Client: The target is a heme-binding protein from Nostocales.

Target sequence: MNNYSIGHIQAQKLVVAAIDEAQKQKLSVAISVVDLGGHLVAFTRLDGTSYSANDASRRKAVAACNFKTPTHILFQIAKNDSDMSNALWKDPHIFIFPGGFPIMDGAYCIGGIGVAGGNYIQDQSIAEAALAMI

Starting minibinder: SESFRIFAELLAEFVPAIGEGELPSREQVRELFEAMGPEHYGFVRKLALAHAEMMKFSKKQKKELAKMLEEVIEELEEEEKEQ

Modelled complex:
Amino acid sequence: MNNYSIGHIQAQKLVVAAIDEAQKQKLSVAISVVDLGGHLVAFTRLDGTSYSANDASRRKAVAACNFKTPTHILFQIAKNDSDMSNALWKDPHIFIFPGGFPIMDGAYCIGGIGVAGGNYIQDQSIAEAALAMI
Amino acid sequence: SESFRIFAELLAEFVPAIGEGELPSREQVRELFEAMGPEHYGFVRKLALAHAEMMKFSKKQKKELAKMLEEVIEELEEEEKEQ
Repeated sequence: MNNYSIGHIQAQKLVVAAIDEAQKQKLSVAISVVDLGGHLVAFTRLDGTSYSANDASRRKAVAACNFKTPTHILFQIAKNDSDMSNALWKDPHIFIFPGGFPIMDGAYCIGGIGVAGGNYIQDQSIAEAALAMI
Repeated sequence: SESFRIFAELLAEFVPAIGEGELPSREQVRELFEAMGPEHYGFVRKLALAHAEMMKFSKKQKKELAKMLEEVIEELEEEEKEQ
């Protein structure tokens, strides 16, 4: 079987990279990394971040992991399909606003990362920058 | 939901096939549609094509995948009418 989950060392490196980028942008965010099962592996909430960002970051990570697709793409697909939009928005385990990305090892998804607390462009850019640094 | 979990598991095989530059099998495509049901065939089709775009499929590969997706939808819709 070629499916394996991200380990804590790689997950922690991603969180550190995201913290570095958020600080560079002078933003306060929450960052979640989940494994293939959607279980939290690493998390940080920067000081000053709204507590609601904790859950939002985790749910963005889960959504991206489950659909193997960045949440900004899921957001666009859902916008153009009202029945699916309703189904996705009502699922309590996921959150499809931008800021979530699948973590890929080659062609294989090994987990998800989610960033919340900035605006959606900022959340997305922080997650992208973290993935690019590792 | 159980449908989303089943779909996620099926995607775990589908995405590597696309990521390695190969078309998924018709069986893999059919399973994705069946997991989500007929009210969501449009979503599954768009998601599959989004994966091909992210994996930088050639124009020919994207056309072949789009044809397969449409053929499987037609097969499933025909089966649903026959009951």

Consultant: All structures and binding effects here are computed estimates that only experiments could confirm.

Client: The first step is G42Y/M55V, in the binder's third helix. What happens?

Consultant: Gly42 only grazes the target's Asp81, and Met55 has no lasting contact. The pair is predicted to bind far worse than the start, which remains the incumbent. No reliable bound arrangement emerges. Tyrosine may crowd a spot where glycine needs little room, but the two mutations cannot be separated.

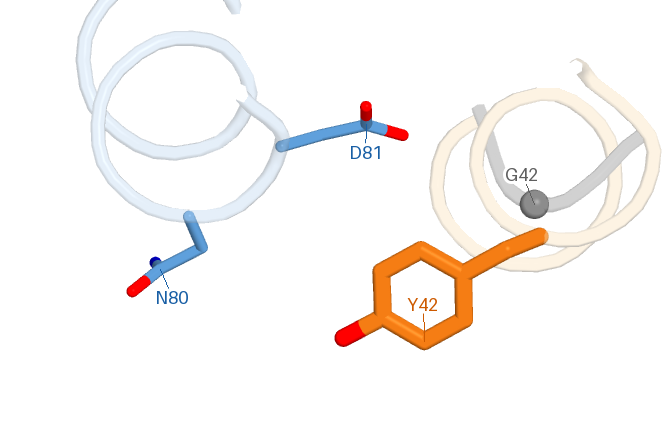
G42Y is shown near the target's Asn80 and Asp81, with the old residue gray, the new one orange and target residues blue. Here and below, any dashes link polar atoms that lie close in one sampled model; the text goes by what most predictions agree on, which may be fewer bonds.

Client: What about S1D, at the tip of the binder's opening loop?

Consultant: Ser1 hydrogen-bonds through its backbone to the target's Asp91. With aspartate, the design is predicted to bind worse, and its placement becomes uncertain. Repulsion between neighboring negative charges is a plausible cause.

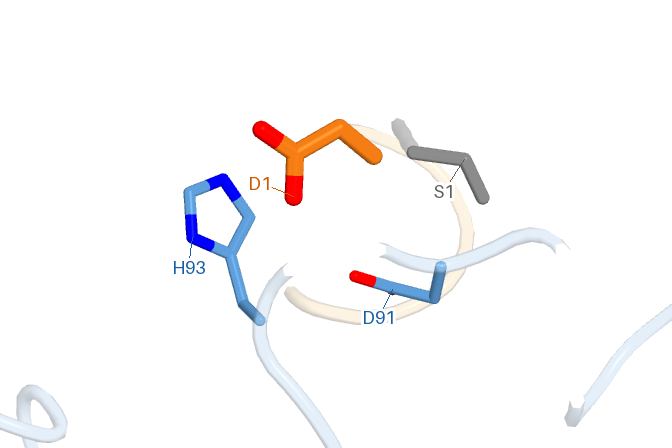
S1D appears with the target's Asp91 and His93.

Client: And P16M, in the first helix?

Consultant: Pro16 rests against the target's Ala107 and Tyr108. This variant is predicted to bind worse than the incumbent. Its contacts are unresolved, though a long, flexible chain may fit that surface less neatly than a compact ring.

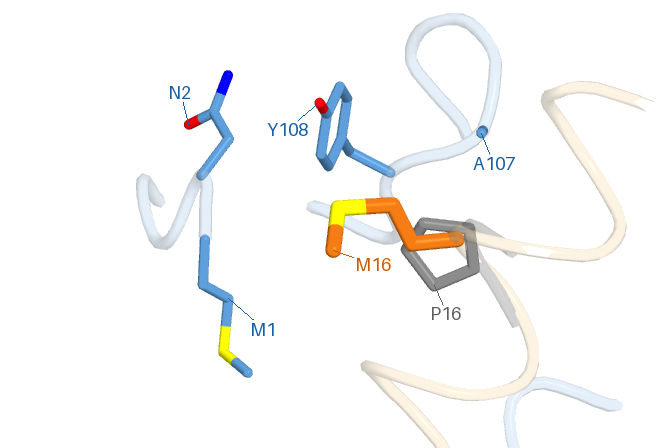
P16M is drawn with the target's Met1, Asn2, Ala107 and Tyr108.

Client: How does A12Y fare on the same helix?

Consultant: Ala12 just brushes the target's Asn3 and Lys68. The prediction is for much worse binding, with no well-defined complex. There may be too little space here for a large aromatic ring.

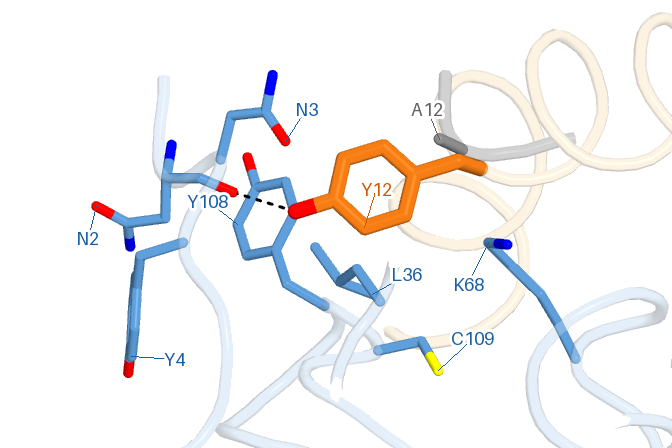
A12Y sits among target residues including Asn3, Tyr4, Lys68 and Tyr108.

Client: F4Y adds a hydroxyl in the opening loop. Does that matter?

Consultant: Phe4 nestles among the target's Phe67, Ala87, Leu88, Asp91 and Ile94. The tyrosine version is predicted to bind far worse and cannot be placed reliably. This patch is mostly hydrophobic, so the hydroxyl probably gives up water without finding a suitable partner.

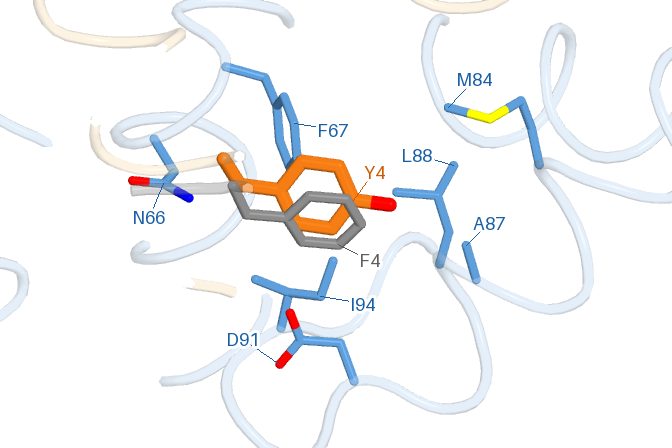
F4Y is shown with target residues including Phe67, Leu88 and Ile94.

Client: What does the same exchange, F43Y, do in the third helix?

Consultant: Phe43 lies against the target's Phe67, Ile77 and Met84. Predicted binding is again far worse, without a dependable pose. Those greasy neighbors likely leave neither room nor a partner for a hydroxyl.

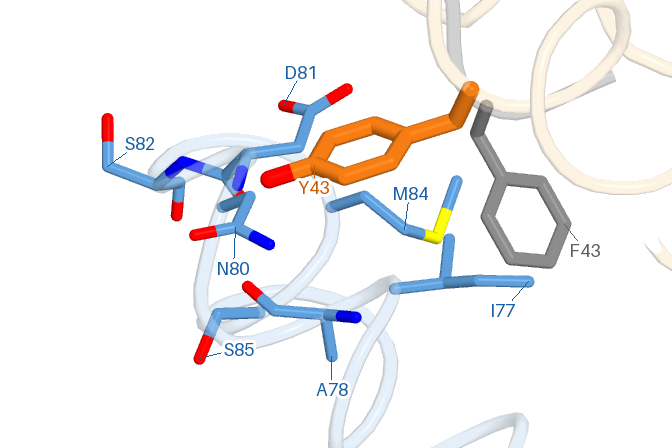
F43Y, laid onto the earlier design's pose, appears near the target's Ile77, Asp81 and Met84.

Client: E39K reverses a charge in the loop before that helix. What follows?

Consultant: Glu39 makes no sustained contact with the target. The mutant is predicted to bind better and becomes the incumbent. Lys39 touches the target's Asp83 only lightly, so the gain is probably electrostatic: a positive charge replaces a negative one near the target's Asp81 and Asp83.

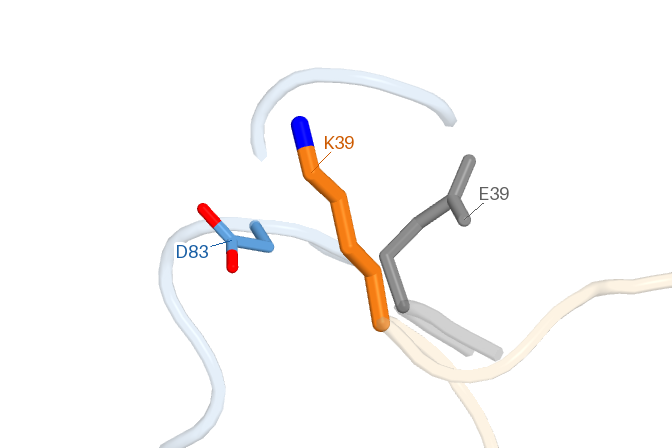
E39K is drawn beside the target's Asp83.

Client: With Lys39 carried forward, what about P16A?

Consultant: This removes the ring that meets the target's Ala107 and Tyr108, and the design is predicted to bind worse. Ala16 keeps only the Tyr108 contact. Elsewhere, the binder's Ser1 loses its bond to the target's Asp91, and its Phe4 parts from the target's Ile94. Both replacements so far suggest that proline's shape suits this spot.

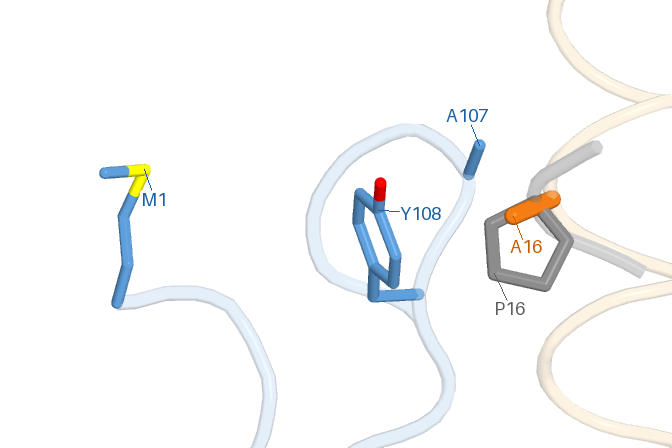
P16A appears with the target's Met1, Ala107 and Tyr108.

Client: How about H51S, in the third helix?

Consultant: His51 hydrogen-bonds to the target's Thr69 and to the backbone of its Lys68. The serine variant is predicted to bind much worse, and no trustworthy complex results. Although serine is polar, it is presumably too short to reach those partners.

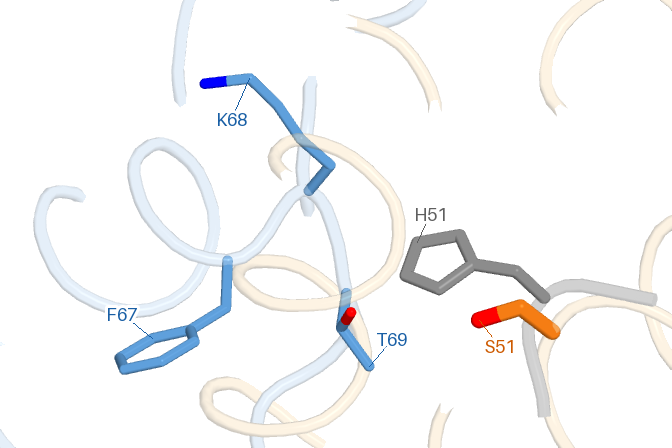
H51S is overlaid on the earlier design's pose beside the target's Phe67, Lys68 and Thr69.

Client: The next step, A12R/F43S, changes both the first and third helices.

Consultant: Ala12 skims the target's Met1, Asn3 and Lys68, while Phe43 presses on its Phe67, Leu74, Ile77 and Met84. The double mutant is predicted to bind far worse. The binder shifts, with Arg12 hydrogen-bonding to the target's Asn66, Ser43 bonding to its Asp81, and Lys39 forming a salt bridge with its Asp83. Meanwhile, the binder's opening loop loses the target's Asp91 and Ile94. New polar contacts apparently cannot make up for lost packing, though neither mutation can be blamed alone.

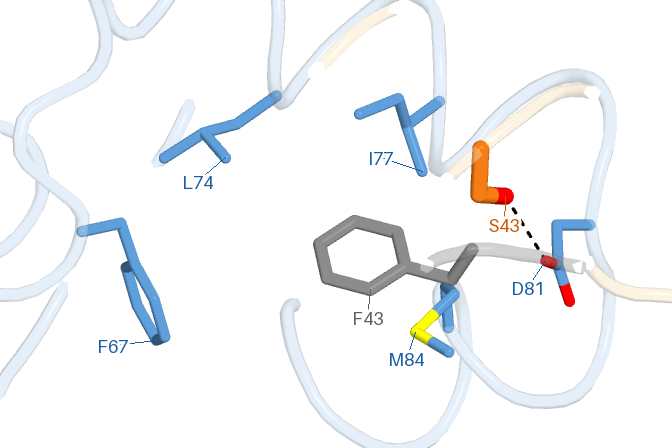
F43S is shown with the target's Phe67, Leu74, Ile77, Asp81 and Met84.

Client: What happens with M36F, in the second helix?

Consultant: Met36 leans on the target's Met84. Binding is predicted to be far worse with phenylalanine, and the pose is unclear. A rigid ring may be unable to settle where flexible methionine does.

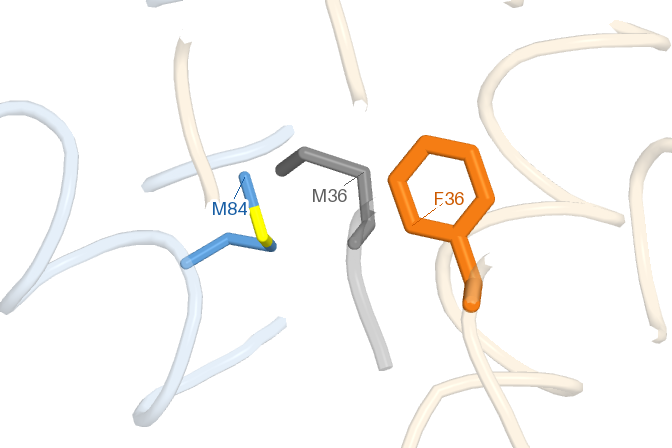
M36F is drawn next to the target's Met84.

Client: And A8S/P16A, both in the first helix?

Consultant: Ala8 touches the target's Asn66, and Pro16 its Ala107 and Tyr108. This pair is predicted to bind better, so both mutations join Lys39 in the incumbent. Ser8 stays against the target's Asn66 and adds hydrogen bonds to that residue's backbone and to Lys68. Ala16 keeps only the target's Tyr108, and the opening loop loses the same contacts as with P16A alone. Since that mutation by itself sets the same parent back, the gain points to Ser8, probably through its small, well-placed hydroxyl.

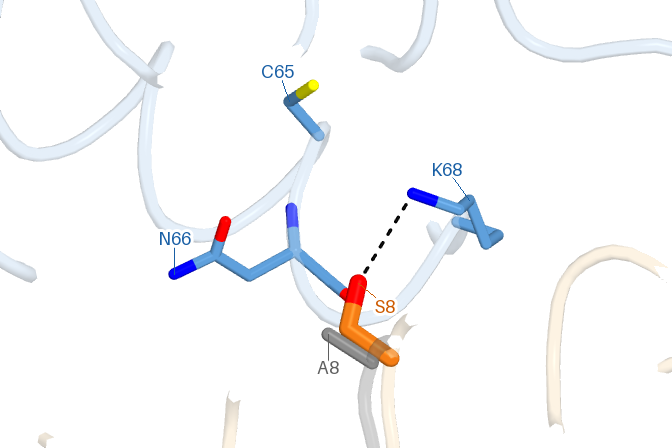
A8S appears with the target's Cys65, Asn66 and Lys68.

Client: Staying on that helix, what does L11P/V15I do?

Consultant: Leu11 contacts the target's Phe67 and Lys68, and Val15 also meets that lysine. The result is much worse predicted binding, with no settled placement. Proline within a helix removes a backbone hydrogen bond and could distort it, but isoleucine's share is unknown.

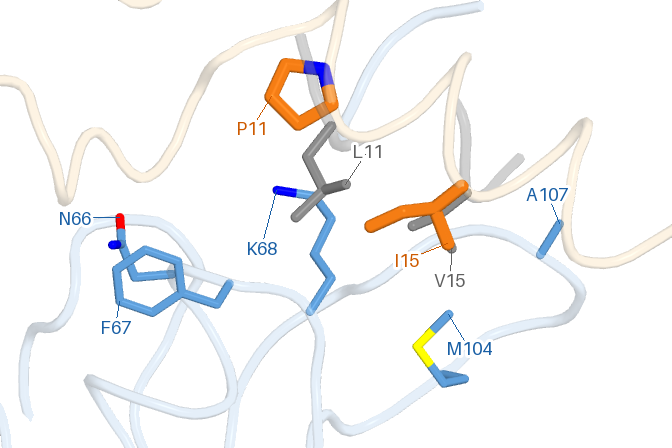
L11P/V15I is shown with target residues including Phe67, Lys68 and Met104.

Client: What about M54Y, in the third helix?

Consultant: Met54 fits against the target's Pro70 and Ile73. The mutant is predicted to bind far worse. Tyr54 holds no steady contact, suggesting that its stiff ring cannot follow methionine's path to this small hydrophobic patch.

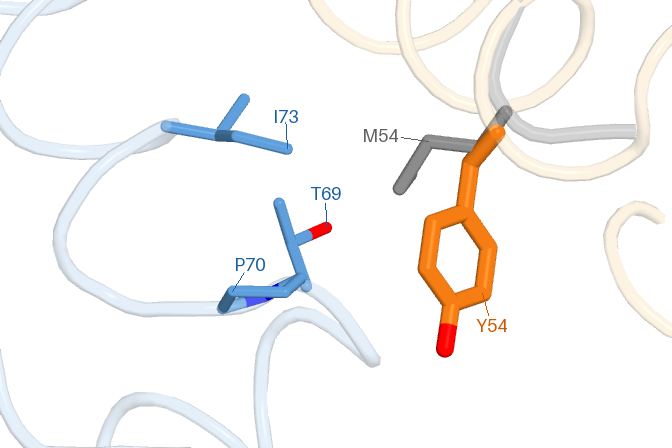
M54Y is drawn with the target's Thr69, Pro70 and Ile73.

Client: And M55F, right beside it?

Consultant: Met55 has no regular partner on the target. With phenylalanine, the design is predicted to bind better and takes over as the incumbent. Phe55 reaches the target's Ala107. The binder's Phe4 also regains the target's Ile94, while its Leu47 loses the target's Ile77. The ring likely extends the hydrophobic interface from a previously idle position.

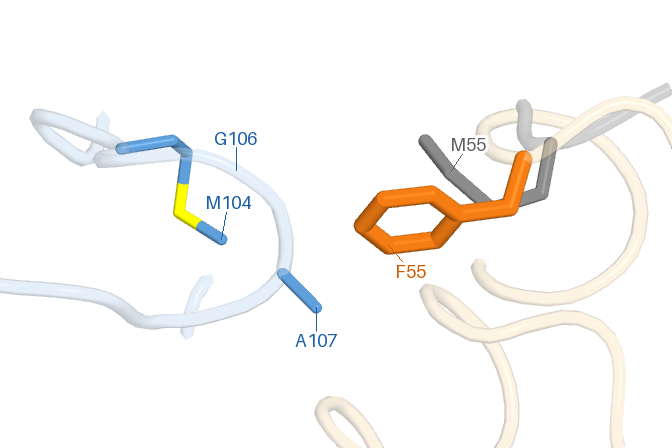
M55F appears near the target's Met104, Gly106 and Ala107.

Client: With Phe55 in place, how does F7M fare in the first helix?

Consultant: Phe7 rests on the target's Phe67. The methionine variant is predicted to bind far worse. Met7 still touches that ring, and the binder's Ser1 regains its backbone bond to the target's Asp91, but the binder's Met36 and Lys39 lose the target's Met84 and Asp83. Contact between aromatic rings may help seat the whole binder.

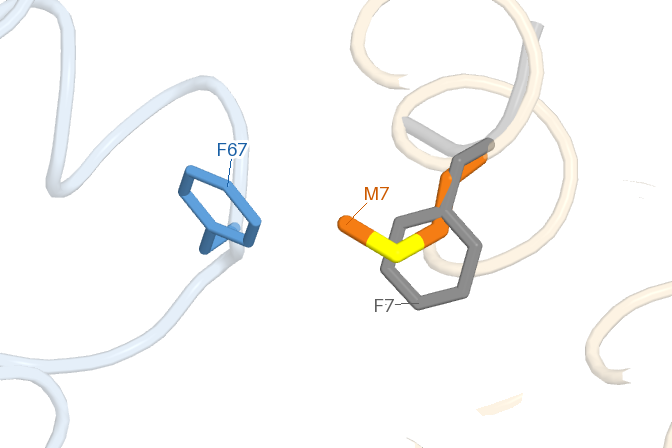
F7M is shown beside the target's Phe67.

Client: K46D reverses a charge in the third helix. What is the effect?

Consultant: Lys46 lies along the target's Ile77. The variant is predicted to bind about as well, and the incumbent keeps lysine. Asp46 retains that contact. The binder's His40 and Phe43 gain the target's Asp81 and Ala78, while its Phe4 loses the target's Ile94. These changes may cancel, and charge seems to matter little here.

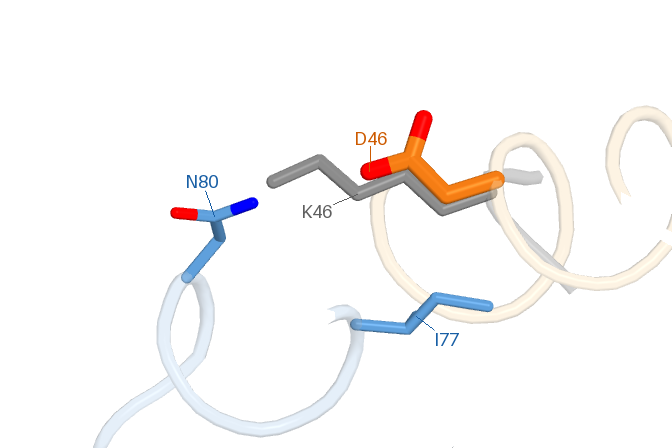
K46D is drawn with the target's Ile77 and Asn80.

Client: Back in the opening loop, what about F4M?

Consultant: Phe4 now touches the target's Phe67, Leu88, Asp91 and Ile94. Predicted binding is worse with methionine. Met4 retains only Phe67, and the binder's Lys39 loses the target's Asp83. Together with F4Y, this suggests that the patch prefers a broad ring without a polar tip.

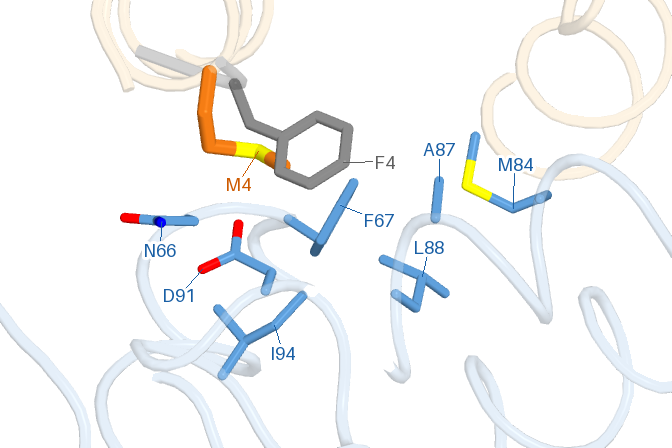
F4M sits among target residues including Phe67, Leu88, Asp91 and Ile94.

Client: How does M54Y behave with Phe55 as its neighbor?

Consultant: Met54 still meets the target's Pro70 and Ile73, and the mutant is once more predicted to bind far worse. Tyr54 finds no lasting partner. The binder's Ser1 recovers its backbone bond to the target's Asp91, but its Lys39 leaves the target's Asp83. A similar result in both backgrounds suggests a local misfit.

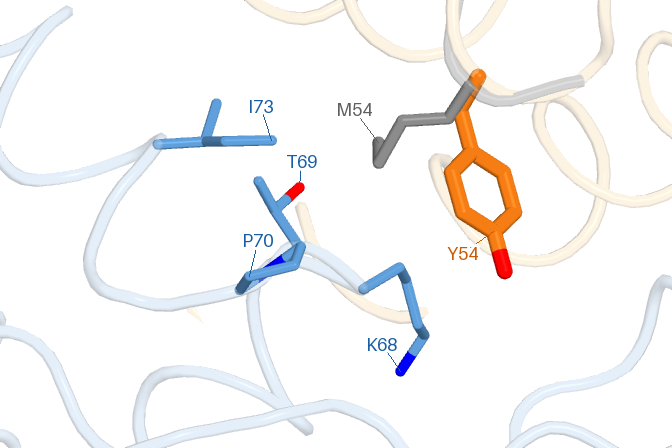
M54Y appears with the target's Lys68, Thr69, Pro70 and Ile73.

Client: Which design comes out best overall?

Consultant: The one carrying A8S/P16A/E39K/M55F. It is predicted to bind far better than the start, with a confidently modelled interface.

Final sequence: SESFRIFSELLAEFVAAIGEGELPSREQVRELFEAMGPKHYGFVRKLALAHAEMFKFSKKQKKELAKMLEEVIEELEEEEKEQ

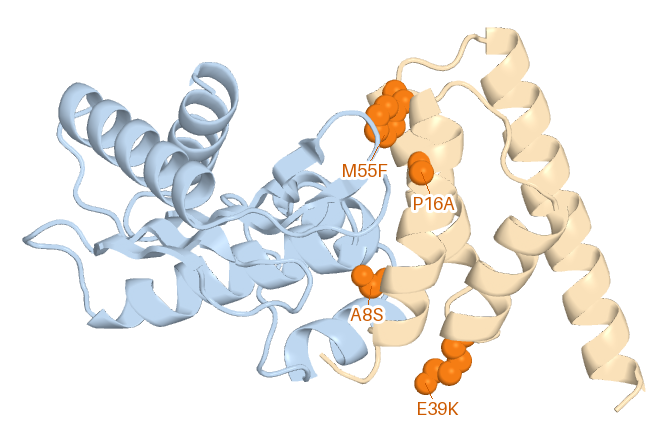
The whole final complex shows the target in pale blue, the binder in pale orange and the side chains that differ from the start as orange spheres.

Client: So what does this target want from a binder?

Consultant: The predictions favor phenylalanines at binder positions 4, 7 and 43, gathered around the target's Phe67, with the binder's Leu11 alongside. They favor flexible methionines at 36, against the target's Met84, and at 54, against its Pro70 and Ile73. Phenylalanine at 55 extends the packing to the target's Ala107.

Among polar binder residues, they favor Ser8 and His51, which hydrogen-bond to the target's stretch from Asn66 to Thr69, and a positive charge at 39 near its Asp83. Position 46 accepts either charge, and Ala16 is carried along without evidence of any benefit of its own.

They argue against tyrosine at binder positions 4, 12, 43 and 54, phenylalanine at 36, methionine at 4, 7 or 16, a short side chain at 51, and an acid at 1 beside the target's Asp91. Bulk at 42 and proline at 11 also look risky, although each appears only in a pair.